Designing a minibinder against a bacterial SHSP domain-containing protein

The target, an SHSP domain-containing protein: MTNNDSKQLQTSEGDWLEEYEGQLAIDAFQSNDAVIVKAPIAGVRPEDLEISITDEVVSIKGERREASEIEKENYFCQECYWGSFSRSYLLPVAVDAEKADASLKNGILTIAIPKLEKTKTRILKVKAGE

The starting binder, 81 residues long: SRRIRRLIKRLIKLIAALLKGAENIELAILRELRRAAEENEDDDEMYEYYQGLIREVNAIFDAIRRFGMRIIVALQRILRQ

Predicted complex (target, then binder):
């Protein structure tokens, strides 16, 4: 579709809401050396995926495109989300965002972000005298 | 009908917007909790206390997210039928 489900009488000005985005489900956990974010994104092509990582937030955007056009009468069950999605996740520990790595394998996105060396390197904070 | 389909699409957009707003609130709360944890980095008890709160907030908003997404998918299903 012109990828806008609004009626055509609403040109771009008549539509209060843009296209919507679903929320991407993720798992986030840590190992000794890294924070790991995993997301099942089966059906998502790498070119339809955008990942942004800062020292504070991991943001994932993408689109799960439905390739098949099945007549609605032929569906018995429909629980998968198809369409645009996003997720922003706040990193609970200090990381080195510049060394982040992302891979997509078997329909699972894995983002690995090294932690700052919390156990081996102490961050010394020098506070101004109160 | 076409009119009903339009209303359902609007409802999906509304729920998606509400989930996005909830995410923004979640991030704001977590940002403050992370700051508190960082300010207490040298106090293992306080650090773990704030990390625990971060996990609880994540769990609450995860439940909200999952519920809202179930509704969106159900509405998408109605549009196909």

The binder lays two helices across the target. Helix 1 meets the target's Tyr20, Glu56 and the strand from Ser88 to Leu90. Helix 2 reaches the target's Pro92, Gln23 and the loop from Gln78 to Trp82. All structures and outcomes here are computed from predicted complexes, not measured. Each round makes one or more swaps in the incumbent, the best design so far, and is judged against it.

Round 1. Could you let me know whether I54M is likely to hurt the interaction with the target?

Result: No, it is predicted to help. In helix 2, Met54 rests against the target's Pro92, as Ile54 did, and the binder's Lys20 gains a hydrogen bond to target Ser86. The longer, more flexible methionine may fit the proline ring better. I54M is carried forward.

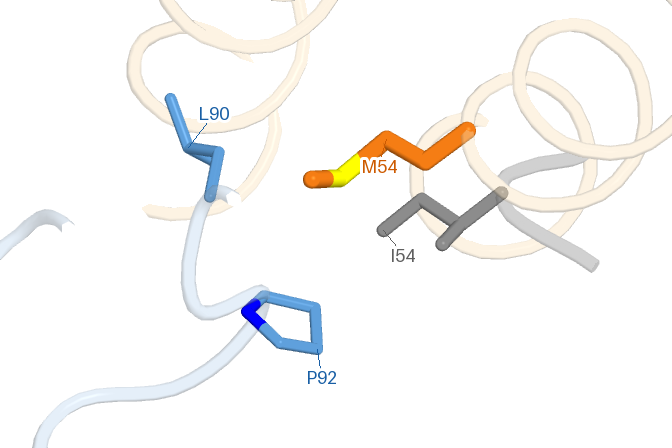
I54M near target Leu90 and Pro92, with the old side chain gray, the new one orange and target residues blue. Throughout, dashed lines are the polar contacts of just the one model drawn; the text follows the consensus of the predictions, so the two can differ.

Round 2. Does the I12V+L27V+M69I+R80Q variant hold the target more tightly?

Result: Seemingly not; its predicted grip loosens. The binder shifts position. Val12 still meets target Tyr20, but Val27 loses target Tyr89 and Leu90, and Ile69 only grazes target Gln23, where methionine also reached Gly22 and Tyr81. Gln80 bonds to the backbone of target Gln78 but gives up the salt bridge to Glu66. Shorter side chains probably cover the site less well, though no swap can be singled out.

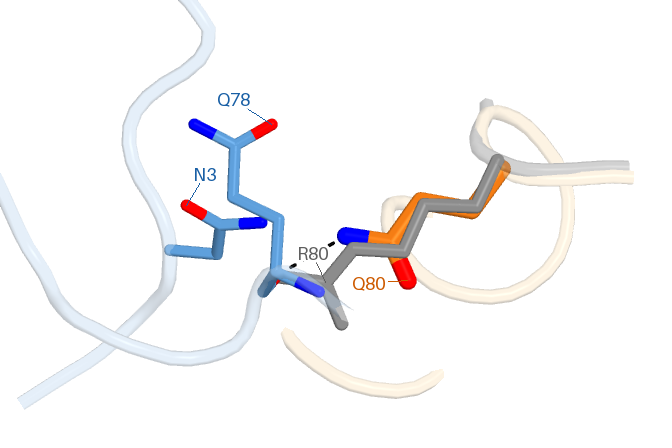
R80Q near target Asn3 and Gln78, with the old binder laid onto the new pose.

Round 3. What does K13R do to the binder's recognition of the target?

Result: Predicted recognition is essentially the same. In helix 1, either positive side chain lies against target Trp16 and forms a salt bridge with Glu19. The binder's Lys20 lets go of target Ser86 at no evident cost. The incumbent stays.

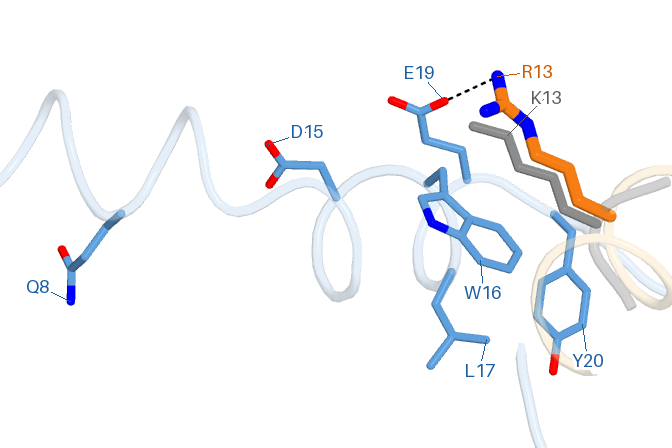
K13R near target Trp16, Glu19 and Tyr20.

Round 4. Is R65Y likely to hurt the interaction?

Result: Yes, it likely does. Arg65 in helix 2 hydrogen-bonds to target Gln23 while sitting close to the like charge of target Arg87. Tyrosine removes that repulsion and touches both residues, but loses the bond, and the binder's Leu19 also leaves Gln23. In this design the losses seem to outweigh the relief, and the swap is dropped.

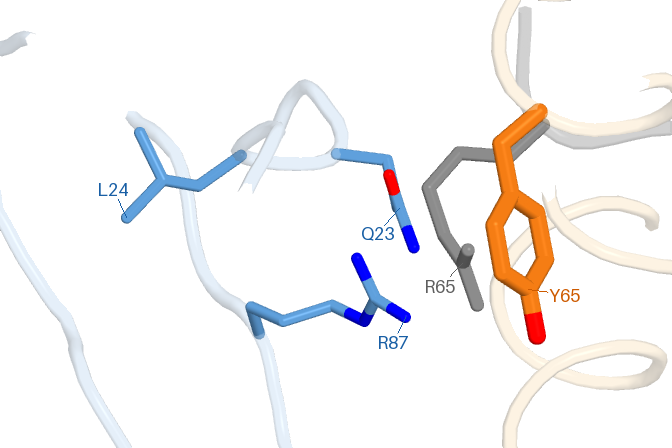
R65Y near target Gln23, Leu24 and Arg87.

Round 5. Does L27I+R77A give a tighter hold?

Result: Seemingly yes, by prediction. Ile27 keeps target Ser88 and Leu90 but not Tyr89, while Ala77 still touches target Gln78, so a long arginine appears unnecessary there. The binder's Arg34 gains contact with target Pro92 and loses a bond to the Asp55 backbone. These contacts do not clearly explain the gain or show which swap supplies it. Both are carried forward.

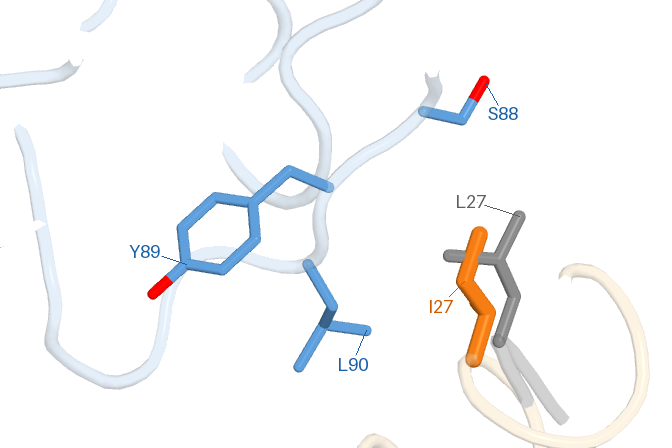
L27I near target Ser88, Tyr89 and Leu90.

Round 6. Could you help me understand how K13R+R65Y affects recognition?

Result: Recognition is predicted to suffer. Lys13 only skims the target in this incumbent, whereas Arg13 reaches target Trp16 and pairs with Glu19. Tyr65 again lacks the hydrogen bond to target Gln23, and the binder's Leu19 again loses that residue. The earlier single swaps point toward Tyr65 as the cause. Neither swap is kept.

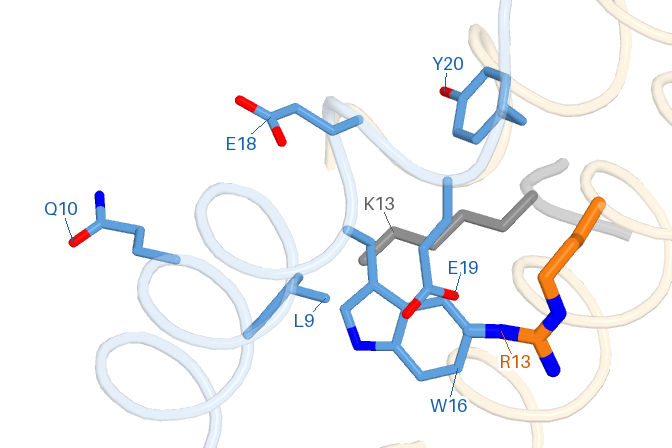
K13R near target Trp16, Glu19 and Tyr20.

Round 7. Would R65Y alone hurt the present incumbent's interaction?

Result: Yes, it is expected to. The same contacts with target Gln23 disappear, and a new salt bridge from the binder's Glu23 to target Arg87 does not compensate. The tyrosine is thus enough to cause a decline without Arg13. The incumbent stays.

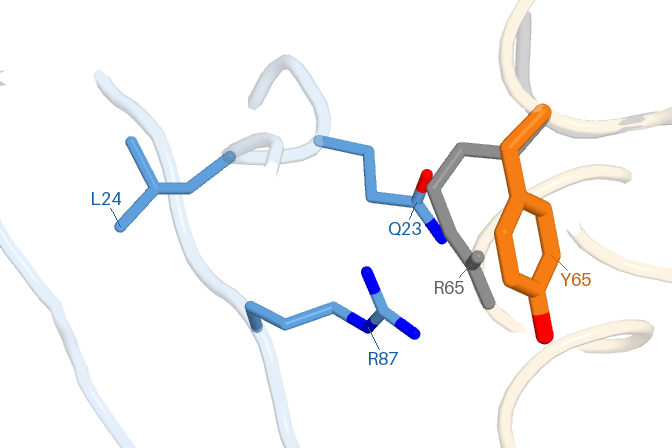
R65Y near target Gln23, Leu24 and Arg87.

Round 8. Does the K13W+Y47E+R65W+L79D variant grip more tightly?

Result: Seemingly not; its modelled grip is far looser. Trp13 spreads across the target from Trp16 to Tyr20, but Trp65 lacks arginine's bond to target Gln23, and Glu47 loses tyrosine's light touch on target Val93 and Lys118. The binder's Gln51 also releases the backbone of target Pro92. Position 79 has no stable target contact either way, though replacing leucine with a charge might unsettle the binder's own fold. All four swaps are discarded.

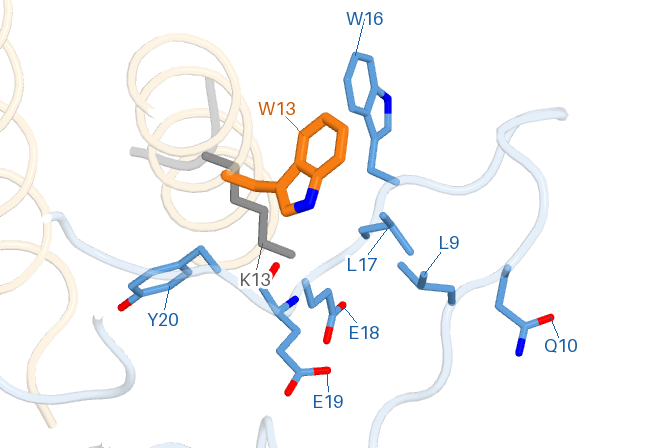
K13W near target Trp16, Leu17, Glu18, Glu19 and Tyr20.

Round 9. How does S1G+K13R affect recognition?

Result: It looks essentially unchanged in the prediction. Neither serine nor glycine at the binder's tip holds the target. Arg13 lies against target Trp16 and Tyr20, more contact than lysine made, yet brings no benefit. This patch seems to contribute little, and the incumbent stays.

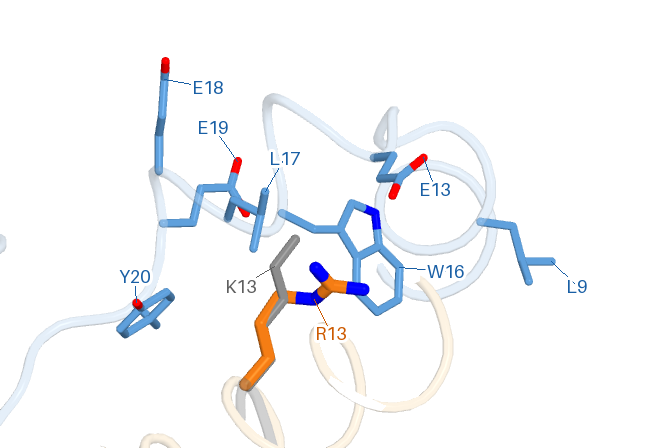
K13R near target Trp16, Glu19 and Tyr20.

Round 10. Is A16V+E23N+Q51I+Q81W likely to harm the interaction?

Result: Yes, the predicted harm is severe. The binder can no longer be placed reliably, so its new contacts are unknown. Previously Ala16 touched target Tyr20, Glu23 and Gln51 bonded to the backbones of target Ser88 and Pro92, and Gln81 brushed target Lys72. Shorter asparagine may not reach as glutamate did, but blame cannot be apportioned. Nothing is kept.

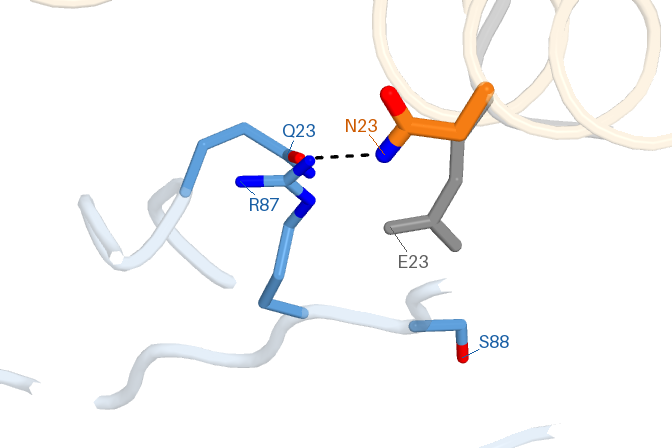
E23N near target Gln23, Arg87 and Ser88.

Round 11. Does A16G+N58R tighten the hold?

Result: Seemingly not; the predicted hold is much weaker. Gly16 loses alanine's contact with target Tyr20. Arg58, replacing an asparagine that hardly reached the target, bonds to target Tyr89 and the Leu90 backbone, while the binder's Leu30 loses Leu90 and its Arg34 and Gln51 lose Pro92. Arginine may crowd out its neighbours, or glycine may loosen helix 1. The incumbent stays.

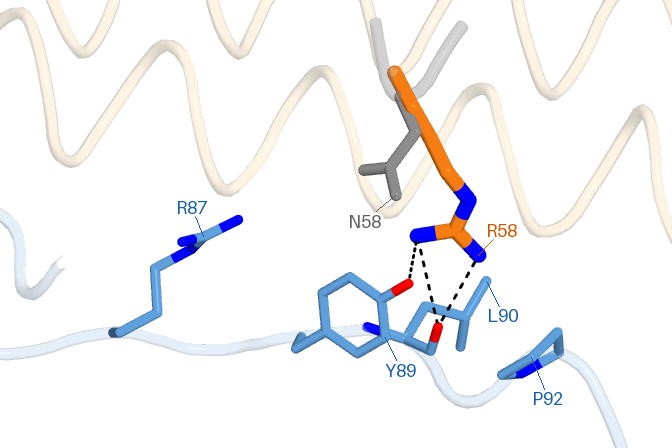
N58R near target Tyr89, Leu90 and Pro92.

Round 12. What is the effect of A59Q on recognition?

Result: Computed recognition is about the same. Neither alanine nor glutamine at this helix 2 position makes lasting contact with the target, which probably explains the indifference. The swap is not kept.

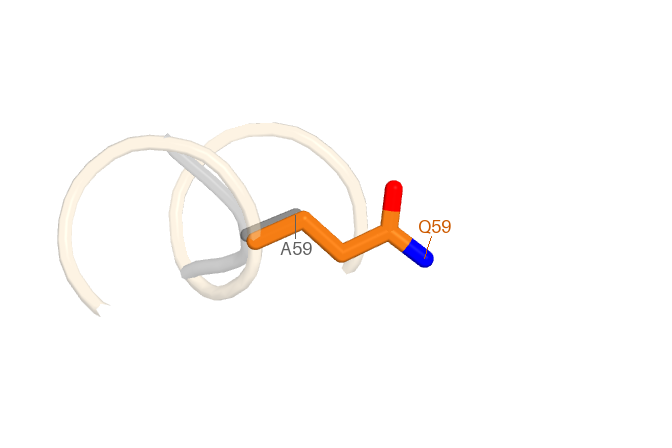
A59Q, with no target residue close enough to be drawn.

Round 13. Could you tell me whether I12V+R80A is likely to hurt the interaction?

Result: Yes, it likely hurts. Val12 keeps isoleucine's contact with target Tyr20, but Ala80 cannot form the salt bridge to target Glu66 and merely grazes Lys72. The lost charge pair is the more visible explanation, although neither swap is tested alone. Both are dropped.

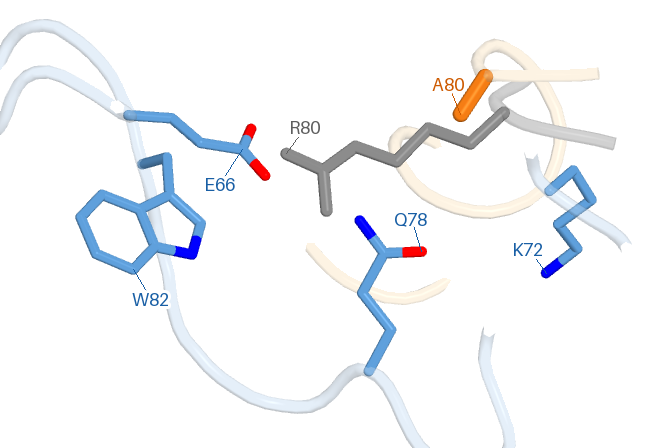
R80A near target Glu66, Lys72 and Gln78.

Round 14. Does the S1G+Q51M+A63P+R65Y variant hold on more tightly?

Result: Seemingly yes; its predicted grip improves. Positions 1 and 63 remain clear of the target. Met51 trades a bond to the backbone of target Pro92 for light contact with Gln30, Pro92 and Val93, and Tyr65 rests on target Gln23. The binder's Lys20 bonds to target Ser86 and its Glu23 pairs with Arg87, while its Ala16 and Leu19 lose their contacts.

Since R65Y alone was unfavorable even with that Arg87 pairing, its companions seem to matter. Proline might bend helix 2 and reseat the tyrosine, but the contacts do not settle this. All four swaps are carried forward.

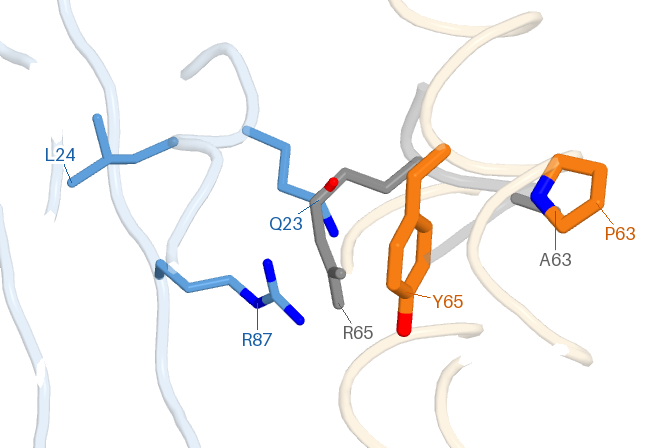
R65Y+A63P near target Gln23, Leu24 and Arg87.

Round 15. How does I27L+L30V bear on recognition?

Result: Recognition is predicted to suffer badly. In this incumbent, Ile27 covers target Ser88, Tyr89 and Leu90, and Leu30 covers the last two. Both replacements reach only Leu90, and the binder's Glu26 loses its salt bridge with target Arg87. Leucine served at position 27 in earlier designs, which casts suspicion on the shorter Val30 without isolating it. The incumbent stays.

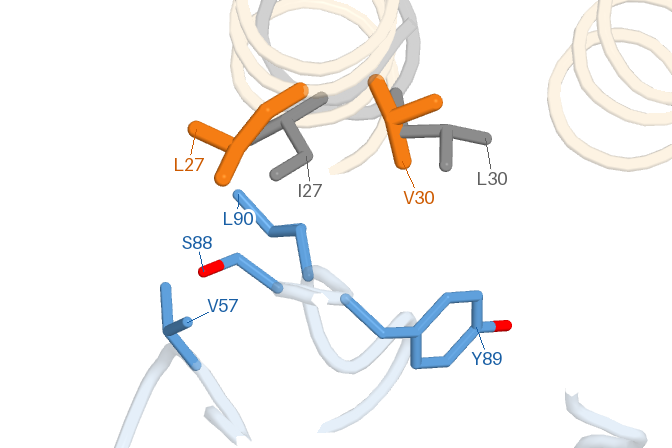
I27L+L30V near target Val57, Ser88, Tyr89 and Leu90.

Round 16. Would E26F+R66Q+I72L+A77W damage the interaction?

Result: Yes, heavily, according to the prediction. No trustworthy binding position emerges. In the incumbent, Glu26 pairs with target Arg87, Ile72 meets target Tyr81, Ala77 meets target Gln78, and Arg66 has no stable partner on the target. Phenylalanine cannot form a salt bridge and tryptophan may be too bulky, but these remain guesses. All are discarded.

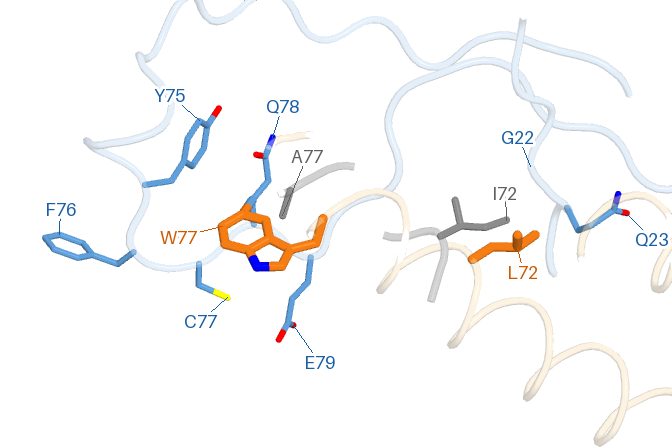
A77W+I72L near target Gln23, Tyr75, Gln78 and Glu79.

Round 17. Does R2N+L30V+M54A+V73P grip the target more firmly?

Result: Seemingly not; the predicted grip is far worse. Again the complex is too uncertain to read. Arg2 had no steady hold on the target, but the other swaps shorten the side chains covering target Tyr89, Leu90 and Pro92, and put a helix-disrupting proline where valine met target Glu79, Cys80 and Tyr81. Any of those could contribute. None is kept.

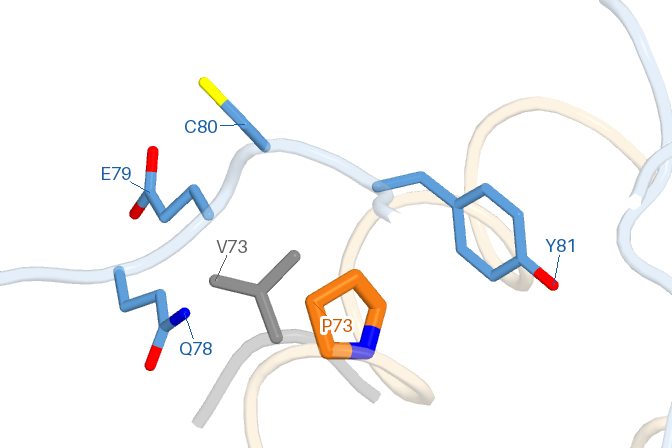
V73P near target Glu79, Cys80 and Tyr81.

Round 18. Could you explain the effect of R34Q+R80Y on recognition?

Result: Modelled recognition falls sharply. Arg34 paired with target Glu56, bonded to the Leu91 backbone and lay against Leu90 and Pro92; glutamine keeps only a hydrogen bond to Glu56. Tyr80 gives up arginine's salt bridge to target Glu66 and its bonds to Tyr75 and Gln78. The binder's Arg31 also loses its salt bridge to target Glu56. Both ends of the site appear to favor long, positive side chains, and the incumbent stays.

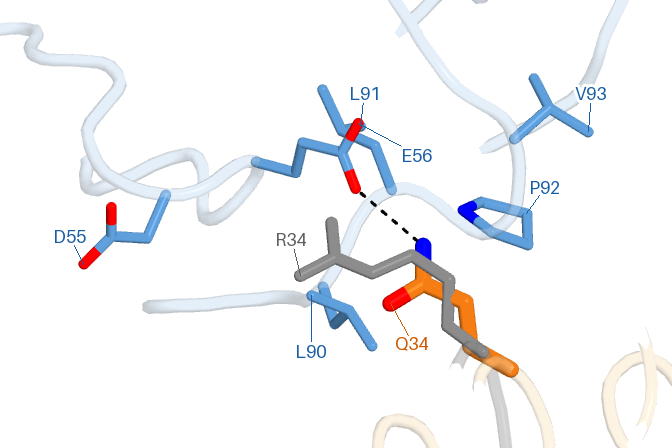
R34Q near target Glu56, Leu90, Leu91 and Pro92.

Round 19. Is V73Q+A77V likely to hurt the interaction?

Result: Yes, the predicted loss is large. Val73 sat against target Glu79, Cys80 and Tyr81, whereas Gln73 touches only Tyr81. Val77 keeps target Gln78, but the binder's Ile72 loses target Tyr81 and its Arg80 loses the bond to Tyr75. Larger side chains may push helix 2 off this loop, though the two effects cannot be separated. Both swaps are dropped.

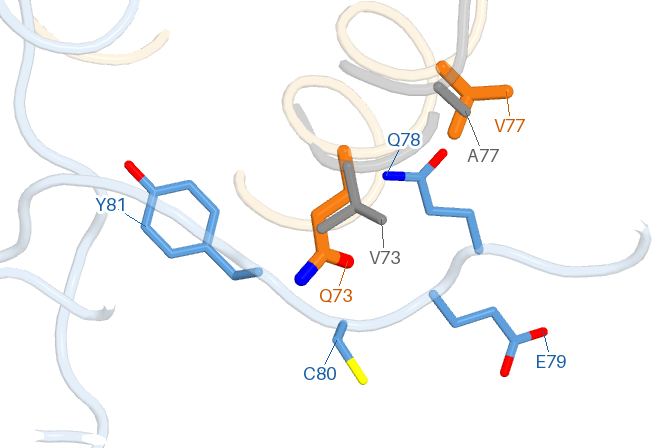
V73Q+A77V near target Gln78, Glu79, Cys80 and Tyr81.

The best design is the round 14 incumbent, carrying S1G+L27I+Q51M+I54M+A63P+R65Y+R77A. It is predicted to bind far better than the start, and its interface is modelled with confidence.

Its sequence: GRRIRRLIKRLIKLIAALLKGAENIEIAILRELRRAAEENEDDDEMYEYYMGLMREVNAIFDPIYRFGMRIIVALQAILRQ

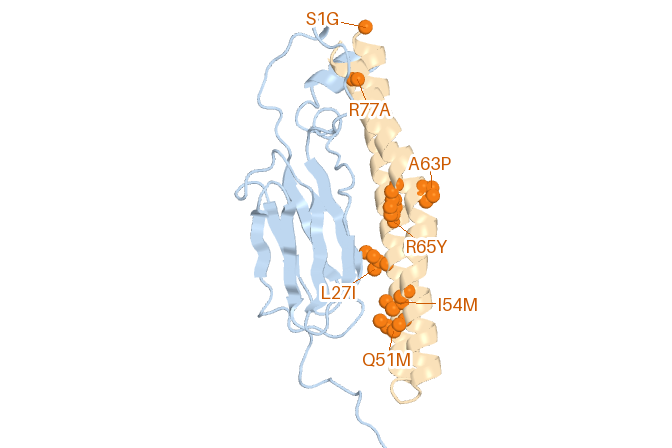
The final complex, with the target pale blue, the binder pale orange and side chains that differ from the start as orange spheres.

So what does this target want from a binder? The predictions favor hydrophobic cover on two patches. The binder's Ile27, Leu30 and Met54 cover the target from Ser88 to Pro92, while its Met69, Ile72 and Val73 gather around target Tyr81, with a small alanine at position 77. Of these choices, only Met54 shows its benefit as a single swap.

Around those patches, the favored design uses charges and hydrogen bonds. Its Arg31 and Arg34 pair with target Glu56, its Arg80 with target Glu66, and its Glu23 and Glu26 with target Arg87, while its Gln76 bonds to target Tyr20 and the Trp82 backbone. Binder positions 1 and 59 appear tolerant, and position 13 takes lysine or arginine. Tyr65 is favored only alongside the swaps that arrived with it.

The predictions argue against shortening the hydrophobic side chains at binder positions 27, 30 and 69, removing the charge at 34 or 80, or replacing Val73, although that evidence comes from combined swaps. They also discourage chasing new contacts at the expense of established ones: the variants carrying Trp13 or Arg58 gain contacts at those positions yet are predicted to bind far worse.